# Mutating a minibinder against an OmpA-like domain

The site on this OmpA-like domain-containing protein from Cytophagales posed two chemical problems at once. Its exposed strands offered backbone groups for hydrogen bonding, while their side chains and the nearby loops mixed hydrophobic, polar and charged surfaces that a 78-residue minibinder had to accommodate.

Target sequence: MPGTRVVLQDAGGKQLDVSISDADGKVSFNLDTASTYSVLAERSGYFAARTSVVTKGKTPPQASLTRPMTDINLSATLTLSRIVKDRAIVVENIFYDLDKADIRPDAAQELDKLVQTLNDNPKITIELSSHTDVRGKDAYNLDLSQRRAQSAVDYIISKGIAPGRITAKGYGETRLVVKDAKTEEEHQRNRRTEFKVTRIAE

Starting binder: DPDRIRVRVTRTFRLMLLDGKVYEEDPNTGEFSEIELESLGGVSEELAEEIMALLQEHYENGEPGDIFTRDFELEVDQ

The predicted pose of the binder on its target:
């Protein structure tokens, strides 16, 4: 895909170089040794995509001109997904203990990926939502899902995301993916965390 | 697919195998630095072994001044 902006960054996120993908959708960088880099691909209307690169070095030997050399071309294909306002995206692997809203350590690791997405896409504002299966009382499920969504949002804000960029919404069982769930697997599909982009700043 | 676009990003490293160690040439200075292949981002243990075998093959079959080129596709965690 031509016309995509690809940014080379240091470990702290400082821009070191920038290039635009060519007609074949390709970009190449020459990297210094002994450094850590990130590559961030950006295109208006798409979620940014990132991959990390690490290089390290030590003093070279004197015999380098007497040996064959090999050029290694390491290619990575970054896939950028289109931002669709108000389209729900499932946040995988967010699990809660029964009747609890506390963020478990494993869920925190998954929420950290969403923090990175928000940092890489500074113009978006999202709603984070929580959903239950159909079992239990409606009012209880609305309250539980709201508390769970708020706990996840509070965690994300604690990681540096501005509070105005994220809201919490509990839907209880009002947005089932599987309407007539019979098996525990089907109920698990309904018990989920989602986000959707609610605003894209100019 | 209009919902997805793909960008291929290629990173090039000029490598030399010497005494079982891998060295990279700095393209700007020509100086060499020892590296570990697993330290290159996106290079798994399995890929590092494949690259090492390739470097050994080039060392055994190449002449001073030869430059071989090989392309690898990395898996990306997104």
């Amino acid at each position: 895909m031509p016309g995509t902006r690809v940014v080379l960054q240091d470990a702290g996120g400082k821009q070191l170089d920038v290039s635009i993908s060519d007609a074949d959708g390709k970009v190449s960088f020459n990297l210094d040794t002994a450094s850590t880099y990130s590559v961030l691909a950006e295109r208006s209307g798409y979620f940014a995509a990132r991959t990390s690169v690490v290089t390290k070095g030590k003093t070279p030997p004197q015999a380098s001109l007497t040996r064959p050399m090999t050029d290694i071309n390491l290619s990575a294909t970054l896939t950028l997904s289109r931002i669709v306002k108000d389209r729900a995206i499932v946040v995988e692997n967010i699990f809660y203990d029964l009747d609890k809203a506390d963020i478990r350590p494993d869920a925190a690791q998954e929420l950290d990926k969403l923090v990175q997405t928000l940092n890489d896409n500074p113009k978006i504002t999202i709603e984070l939502s929580s959903h239950t299966d159909v079992r239990g009382k409606d009012a209880y499920n609305l309250d539980l899902s709201q508390r769970r969504a708020q706990s996840a949002v509070d965690y994300i804000i604690s990681k540096g995301i501005a509070p105005g960029r994220i809201t919490a919404k509990g839907y209880g069982e009002t947005r089932l993916v599987v309407k007539d769930a019979k098996t525990e697997e089907e109920h698990q599909r309904n018990r989920r965390t989602e986000f959707k982009v609610t605003r894209i700043a100019e | 697919d209009p919902d997805r676009i793909r960008v291929r990003v290629t990173r090039t490293f000029r490598l030399m195998l010497l005494d079982g160690k891998v060295y990279e040439e700095d393209p700007n200075t020509g100086e060499f630095s020892e590296i570990e292949l697993e330290s290159l981002g996106g290079v798994s243990e399995e890929l590092a072994e494949e690259i090492m075998a390739l470097l050994q093959e080039h060392y055994e079959n190449g002449e001073p001044g030869d430059i071989f080129t090989r392309d690898f596709e990395l898996e990306v965690d997104q």

All structures were model-generated, and the binding effects were predicted from them, not measured. Each mutant was compared with the parent sequence, the best design up to that point. Residues belong to the binder unless marked as the target's.

## D26N and E63G

Relative to the parent sequence, D26N with E63G was predicted to bind about the same. The amide at position 26 removed a negative charge close to target D32, but made little contact. Loop position 63 only grazed the target before and after. Neither mutation was kept.

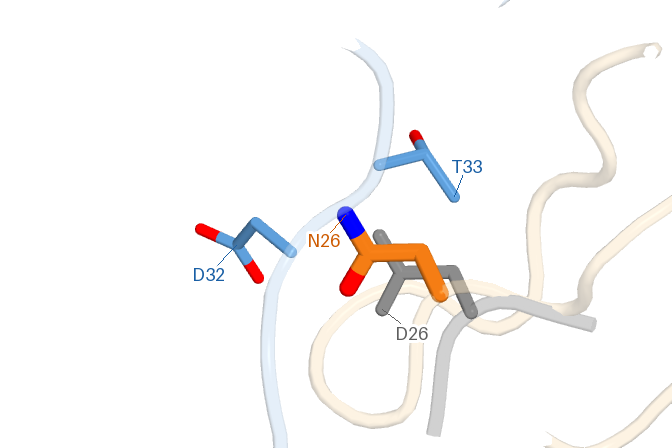
D26N beside target D32 and T33, with the old side chain gray, the new one orange and target residues blue. The close-ups each come from a single predicted structure, whose polar contacts are dashed; the text goes by what most predictions agree on, which may be fewer bonds.

## R8P and F68Q

The R8P/F68Q mutant was no different from the parent sequence in modelled binding, and was set aside. Proline, which has no backbone NH, lost the first strand's hydrogen bond to target G25 but kept the one to target V27. Q68 gave up packing against target P68 and T70 while preserving the fourth strand's backbone pairing.

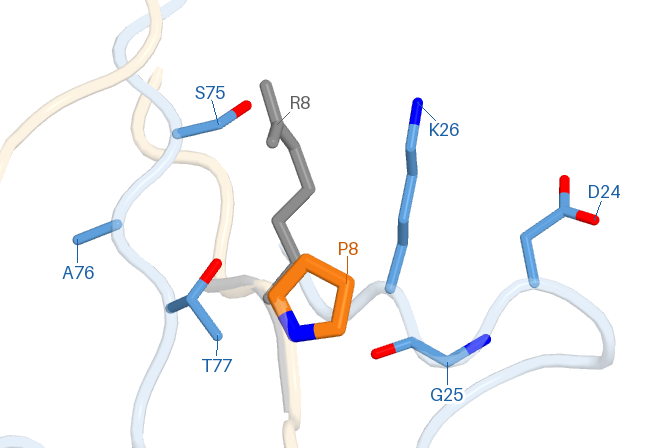
R8P with target G25, K26 and S75.

## R11L and L74I

In the computational screen, R11L with L74I was predicted to strengthen binding. On the first strand, R11 had lain against target L31 and V53; leucine kept both and added target F29. On the fourth strand, I74 still packed against target L74 and exchanged side-chain contact with target S75 for A76. Nearby, T12 gained a backbone hydrogen bond to target F29.

Leucine plausibly suited this hydrophobic patch better than a charged arginine, although neither mutation was tested alone. This mutant became the parent sequence.

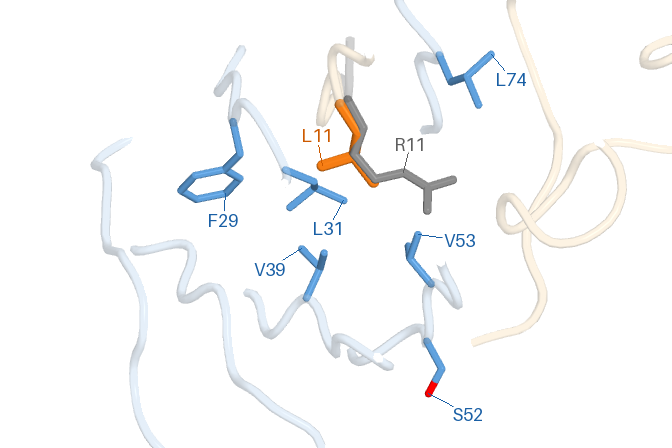
R11L among target F29, L31, V53 and L74.

## R8H and I67N

R8H with I67N was expected to leave the binder just as able to bind. H8 kept the backbone pairing, removed a positive charge near target K26 and hydrogen-bonded to target T77 instead of S75. N67, on the fourth strand, gained a hydrogen bond to target D71. The new polar contacts may only have repaid the cost of shedding water, and neither mutation was retained.

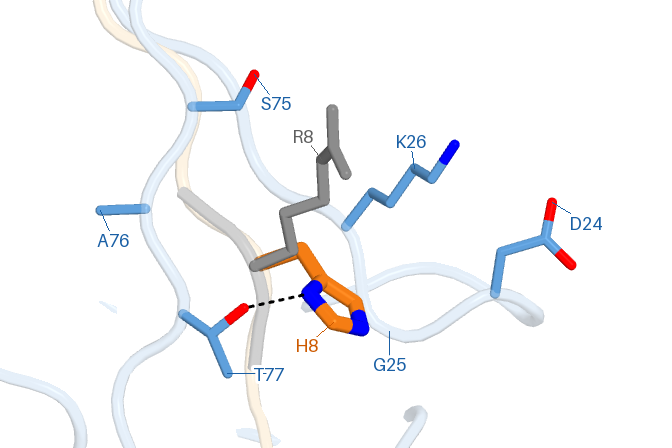
R8H near target K26, S75 and T77.

## L15K and V76F

Against the parent sequence, L15K with V76F was predicted to bind far worse, and was dropped. K15 kept the first strand's backbone bond to target T70 and its packing against target I72. On the fourth strand, F76 added target L78 to the valine's contacts. These small changes did not explain so large a loss; a charge beside target I72 or crowding by the ring may have contributed.

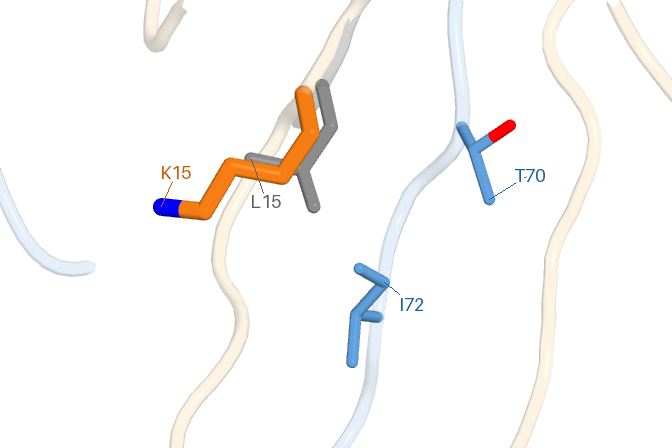
L15K beside target T70 and I72.

## T10I and M16P

The T10I/M16P mutant was modelled as a weaker binder than the parent sequence, and was discarded. Both positions lay on the first strand. I10 lost the hydroxyl that had bonded to target S75, and P16 exchanged packing on target R67 for T59. Proline may also have strained the strand beside the backbone bond made by L15.

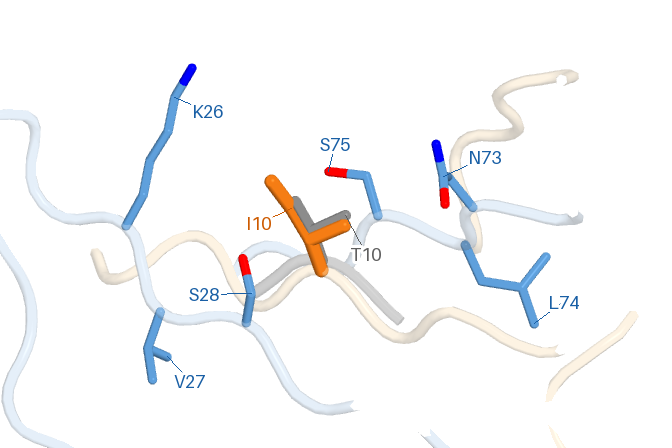
T10I with target S28, N73 and S75.

## Y23F and E34L

The screen predicted unchanged binding for Y23F with E34L. Y23, on the second strand, had only brushed target P61, so phenylalanine had little to lose. L34, on the third, lost a backbone bond to target K58, which suggested that this loop contact was dispensable. The parent sequence stood.

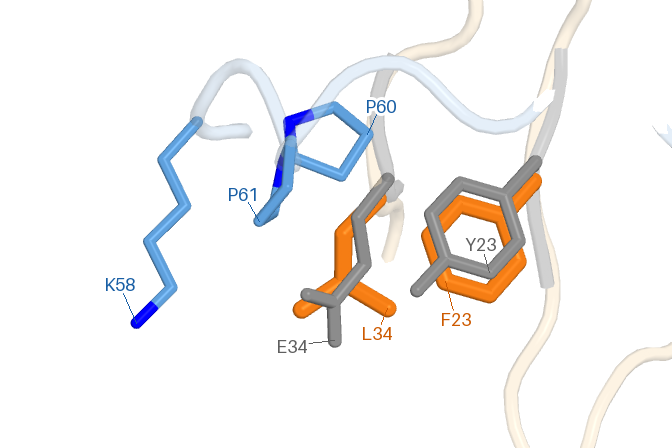
E34L and Y23F near target K58, P60 and P61.

## L18K and Y23F

L18K with Y23F was computed to leave affinity much as it was, and was not adopted. On the first strand, K18 lost the leucine's contact with target R67, unsurprisingly for two positive side chains. F23 again stayed peripheral, just reaching target Q62.

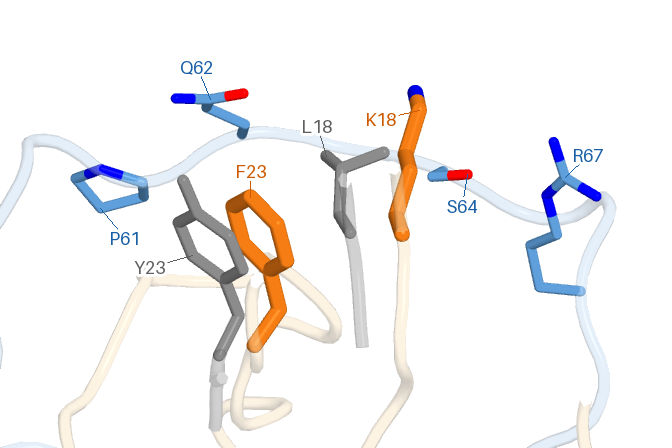
L18K and Y23F with target P61, Q62 and R67.

## S39T and D71Y

Compared with the parent sequence, S39T with D71Y was predicted to bind similarly. Loop residue T39 added a hydrogen bond to the backbone of target K56, while fourth-strand Y71 replaced a hydrogen bond to target N73 with packing. The effects may have been small or offsetting, and neither mutation was carried forward.

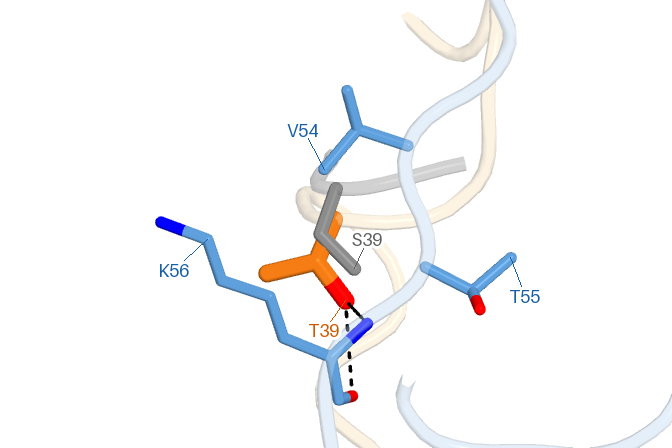
S39T beside target V54, T55 and K56.

## T10I and R14Y

The T10I/R14Y mutant matched the parent sequence in computed binding and was not kept. I10 again lost the bond to target S75. Further along the strand, Y14 traded a salt bridge with target D71 for a hydrogen bond to target N30. Tolerance of T10I here pointed to M16P as the likelier cause of the earlier loss, unless R14Y was compensating.

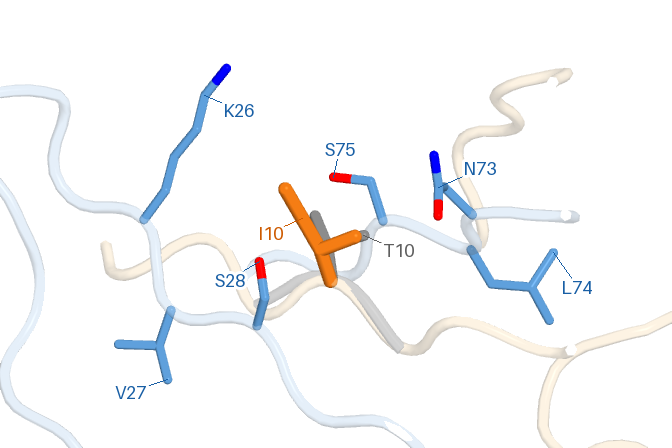
T10I among target K26, S28, N73 and S75.

## E24H and I67V

In the screen, E24H with I67V was predicted to leave binding unchanged. On the second strand, H24 settled against target L31, which glutamate had only skimmed. V67, like isoleucine, hardly engaged target M69 and D71. The added packing brought no apparent benefit, so the parent sequence remained.

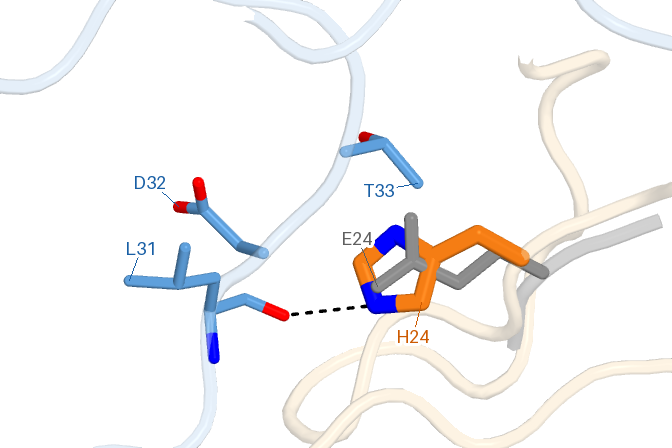
E24H next to target L31, D32 and T33.

## L11I and S33E

L11I with S33E was expected to leave the binder equally able to bind, and was passed over. I11 lost target F29 but still lay against target L31 and V53, consistent with a patch that accepted either aliphatic shape. On the third strand, position 33 shifted from target T33 to G57.

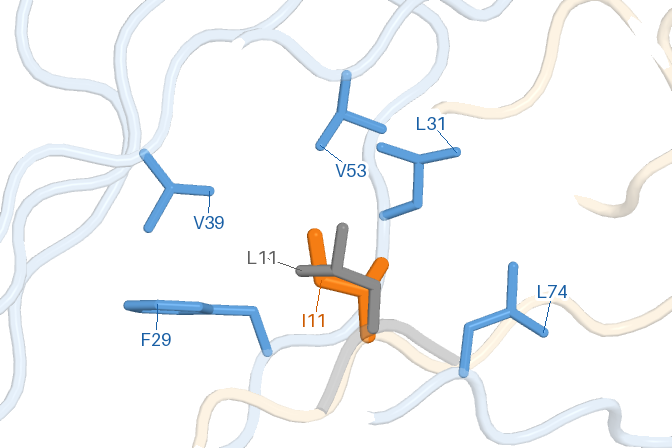
L11I among target F29, L31 and V53.

## R8G and E24L

Relative to the parent sequence, R8G with E24L was predicted to bind better. G8 kept the backbone bonds to target G25 and V27 while shedding the arginine's side-chain contacts and its charge near target K26. L24 packed against target A34 and removed an acid from the vicinity of target D32. Elsewhere, F13 gained contact with target V53, although V9 and T10 lost theirs with target F29.

Charge relief alone seemed insufficient, since mutants carrying P8, H8 or H24 had shown no gain. Less bulk at position 8, hydrophobic packing at 24, or both may have helped. This mutant became the parent sequence.

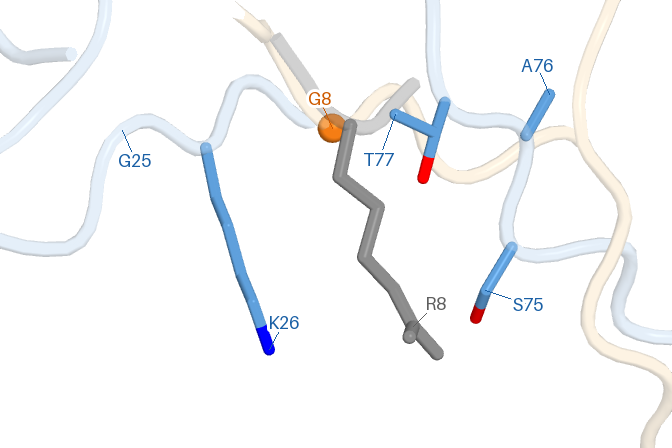
R8G with target G25, K26 and S75.

## M16G and L54E

The M16G/L54E mutant was on a par with the parent sequence in predicted binding, and was not retained. G16 lost packing against target R67 and M69, while helix position 54 went from marginal contact to none that persisted. The methionine thus seemed expendable, which favored backbone strain as the explanation for the M16P mutant.

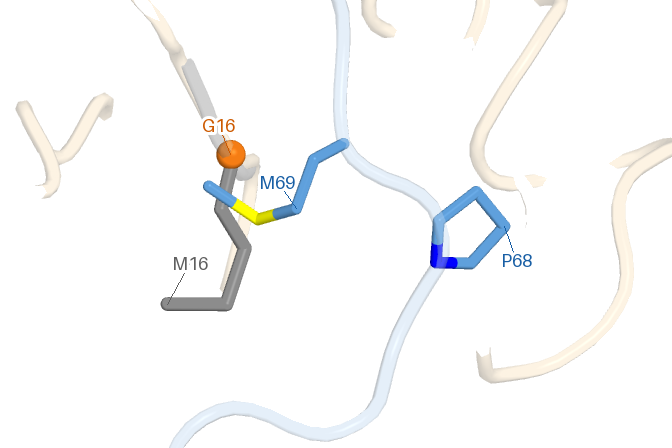
M16G near target P68 and M69, with the old binder laid onto the new pose.

## L24F and Q78M

The screen predicted that L24F with Q78M would weaken binding. F24 left target A34 and spread over target L31, D32, T33 and T55. At the C-terminus, M78 stayed against target A49 but lost the glutamine's hydrogen bond to the backbone of target R50. Either an oversized ring or the missing bond could have been responsible, and both mutations were dropped.

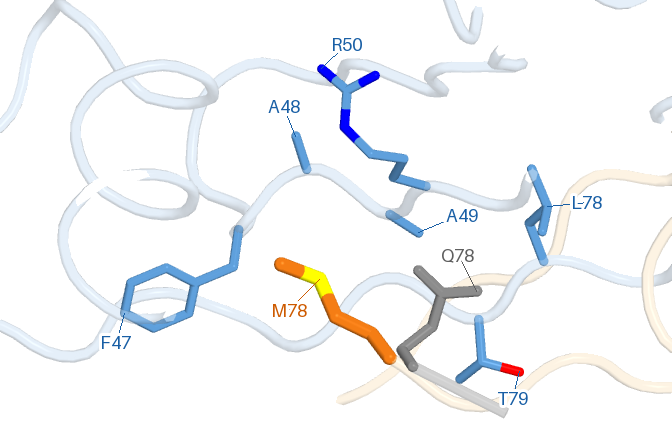
Q78M beside target A49 and R50.

## F13Y and Q78L

F13Y with Q78L was computed to leave the binder less able to bind, and was rejected. On the first strand, Y13 gained a hydrogen bond to target Y37 and exchanged packing on target I72 for L31. L78 made no lasting contact. A hydroxyl in hydrophobic surroundings may have been costly, though this mutant shared the lost bond to target R50 with the previous one.

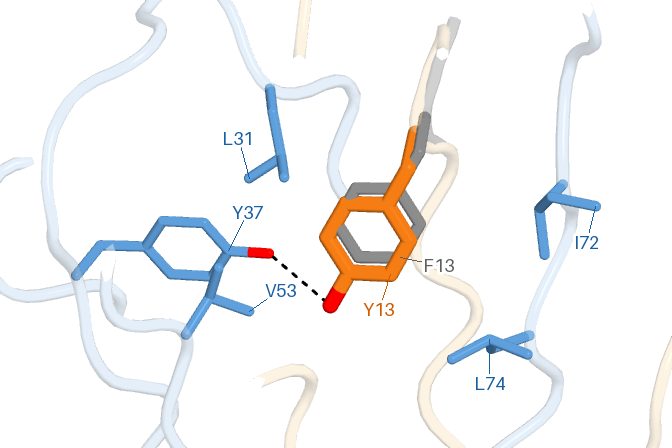
F13Y among target L31, Y37, V53, I72 and L74.

## G8L and E34H

Measured only by prediction against the parent sequence, G8L with E34H bound worse. L8 kept the backbone pairing and added packing against target K26, S75 and A76. H34 lost a salt bridge to target K56 and backbone bonds to target K56 and G57.

Renewed bulk at position 8 or the loosened loop could have explained the loss. E34L had been tolerated, but in a parent sequence that lacked this salt bridge. Neither mutation was kept.

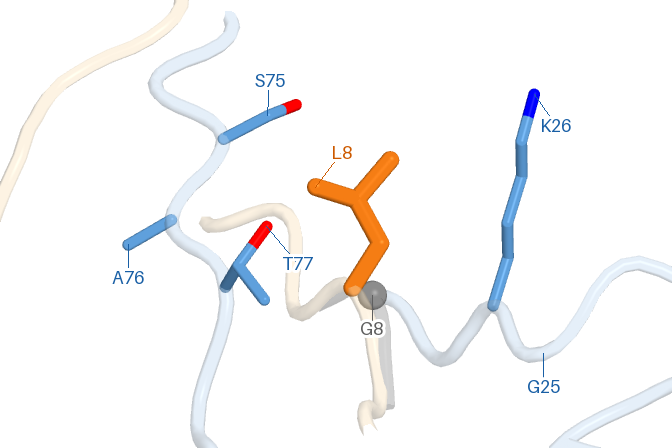
G8L with target K26, S75 and A76.

## L40T and L54V

The L40T/L54V mutant was a weaker predicted binder than the parent sequence, and was discarded. Loop position 40 and helix position 54 scarcely reached the target before or after, so their direct contacts did not explain the result. The β-branched replacements may have disturbed the binder's own fold; Y23, L24 and D26 each lost a target contact.

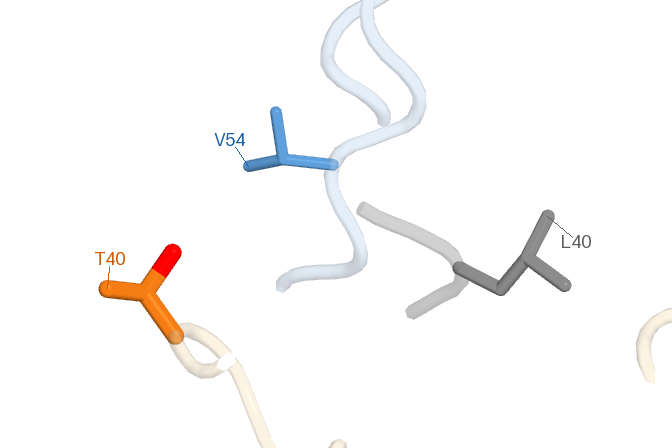
L40T near target V54, with the old binder laid onto the new pose.

## The resulting design

The best design carried R8G, R11L, E24L and L74I. It was predicted to bind far better than the starting binder, with a confidently modelled interface.

Final sequence: DPDRIRVGVTLTFRLMLLDGKVYLEDPNTGEFSEIELESLGGVSEELAEEIMALLQEHYENGEPGDIFTRDFEIEVDQ

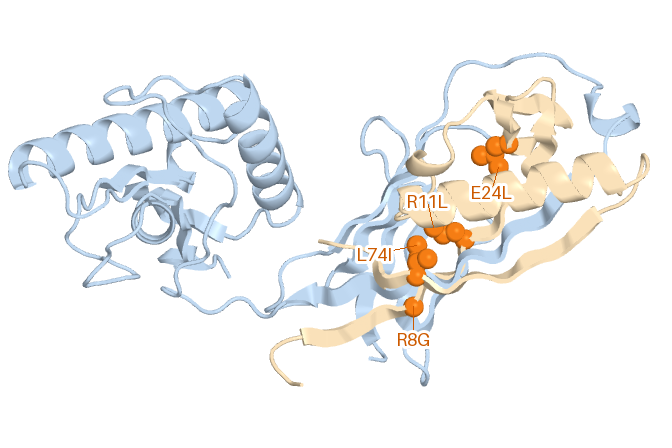
The whole final complex, with the target pale blue, the binder pale orange and side chains that differ from the start as orange spheres.

## What this target wanted from a binder

The predictions favored extensive backbone pairing, with the binder's first and fourth strands flanking the target strand that begins at M69. Hydrophobic side chains lined this pairing at I5, V7, V9, F13, F72, I74 and V76. The favored combinations placed aliphatic residues at 11 and 74, glycine at 8 and leucine at 24. At the rim, the predictions supported keeping an acid at 34 for target K56 and a hydrogen-bonding glutamine at 78.

They disfavored mutants combining lysine at 15 with phenylalanine at 76, or replacing the leucines at 40 and 54 with β-branched residues, as well as those carrying leucine at 8, tyrosine at 13, proline at 16 or phenylalanine at 24. Because all mutations came in pairs, each single-position preference remained an inference.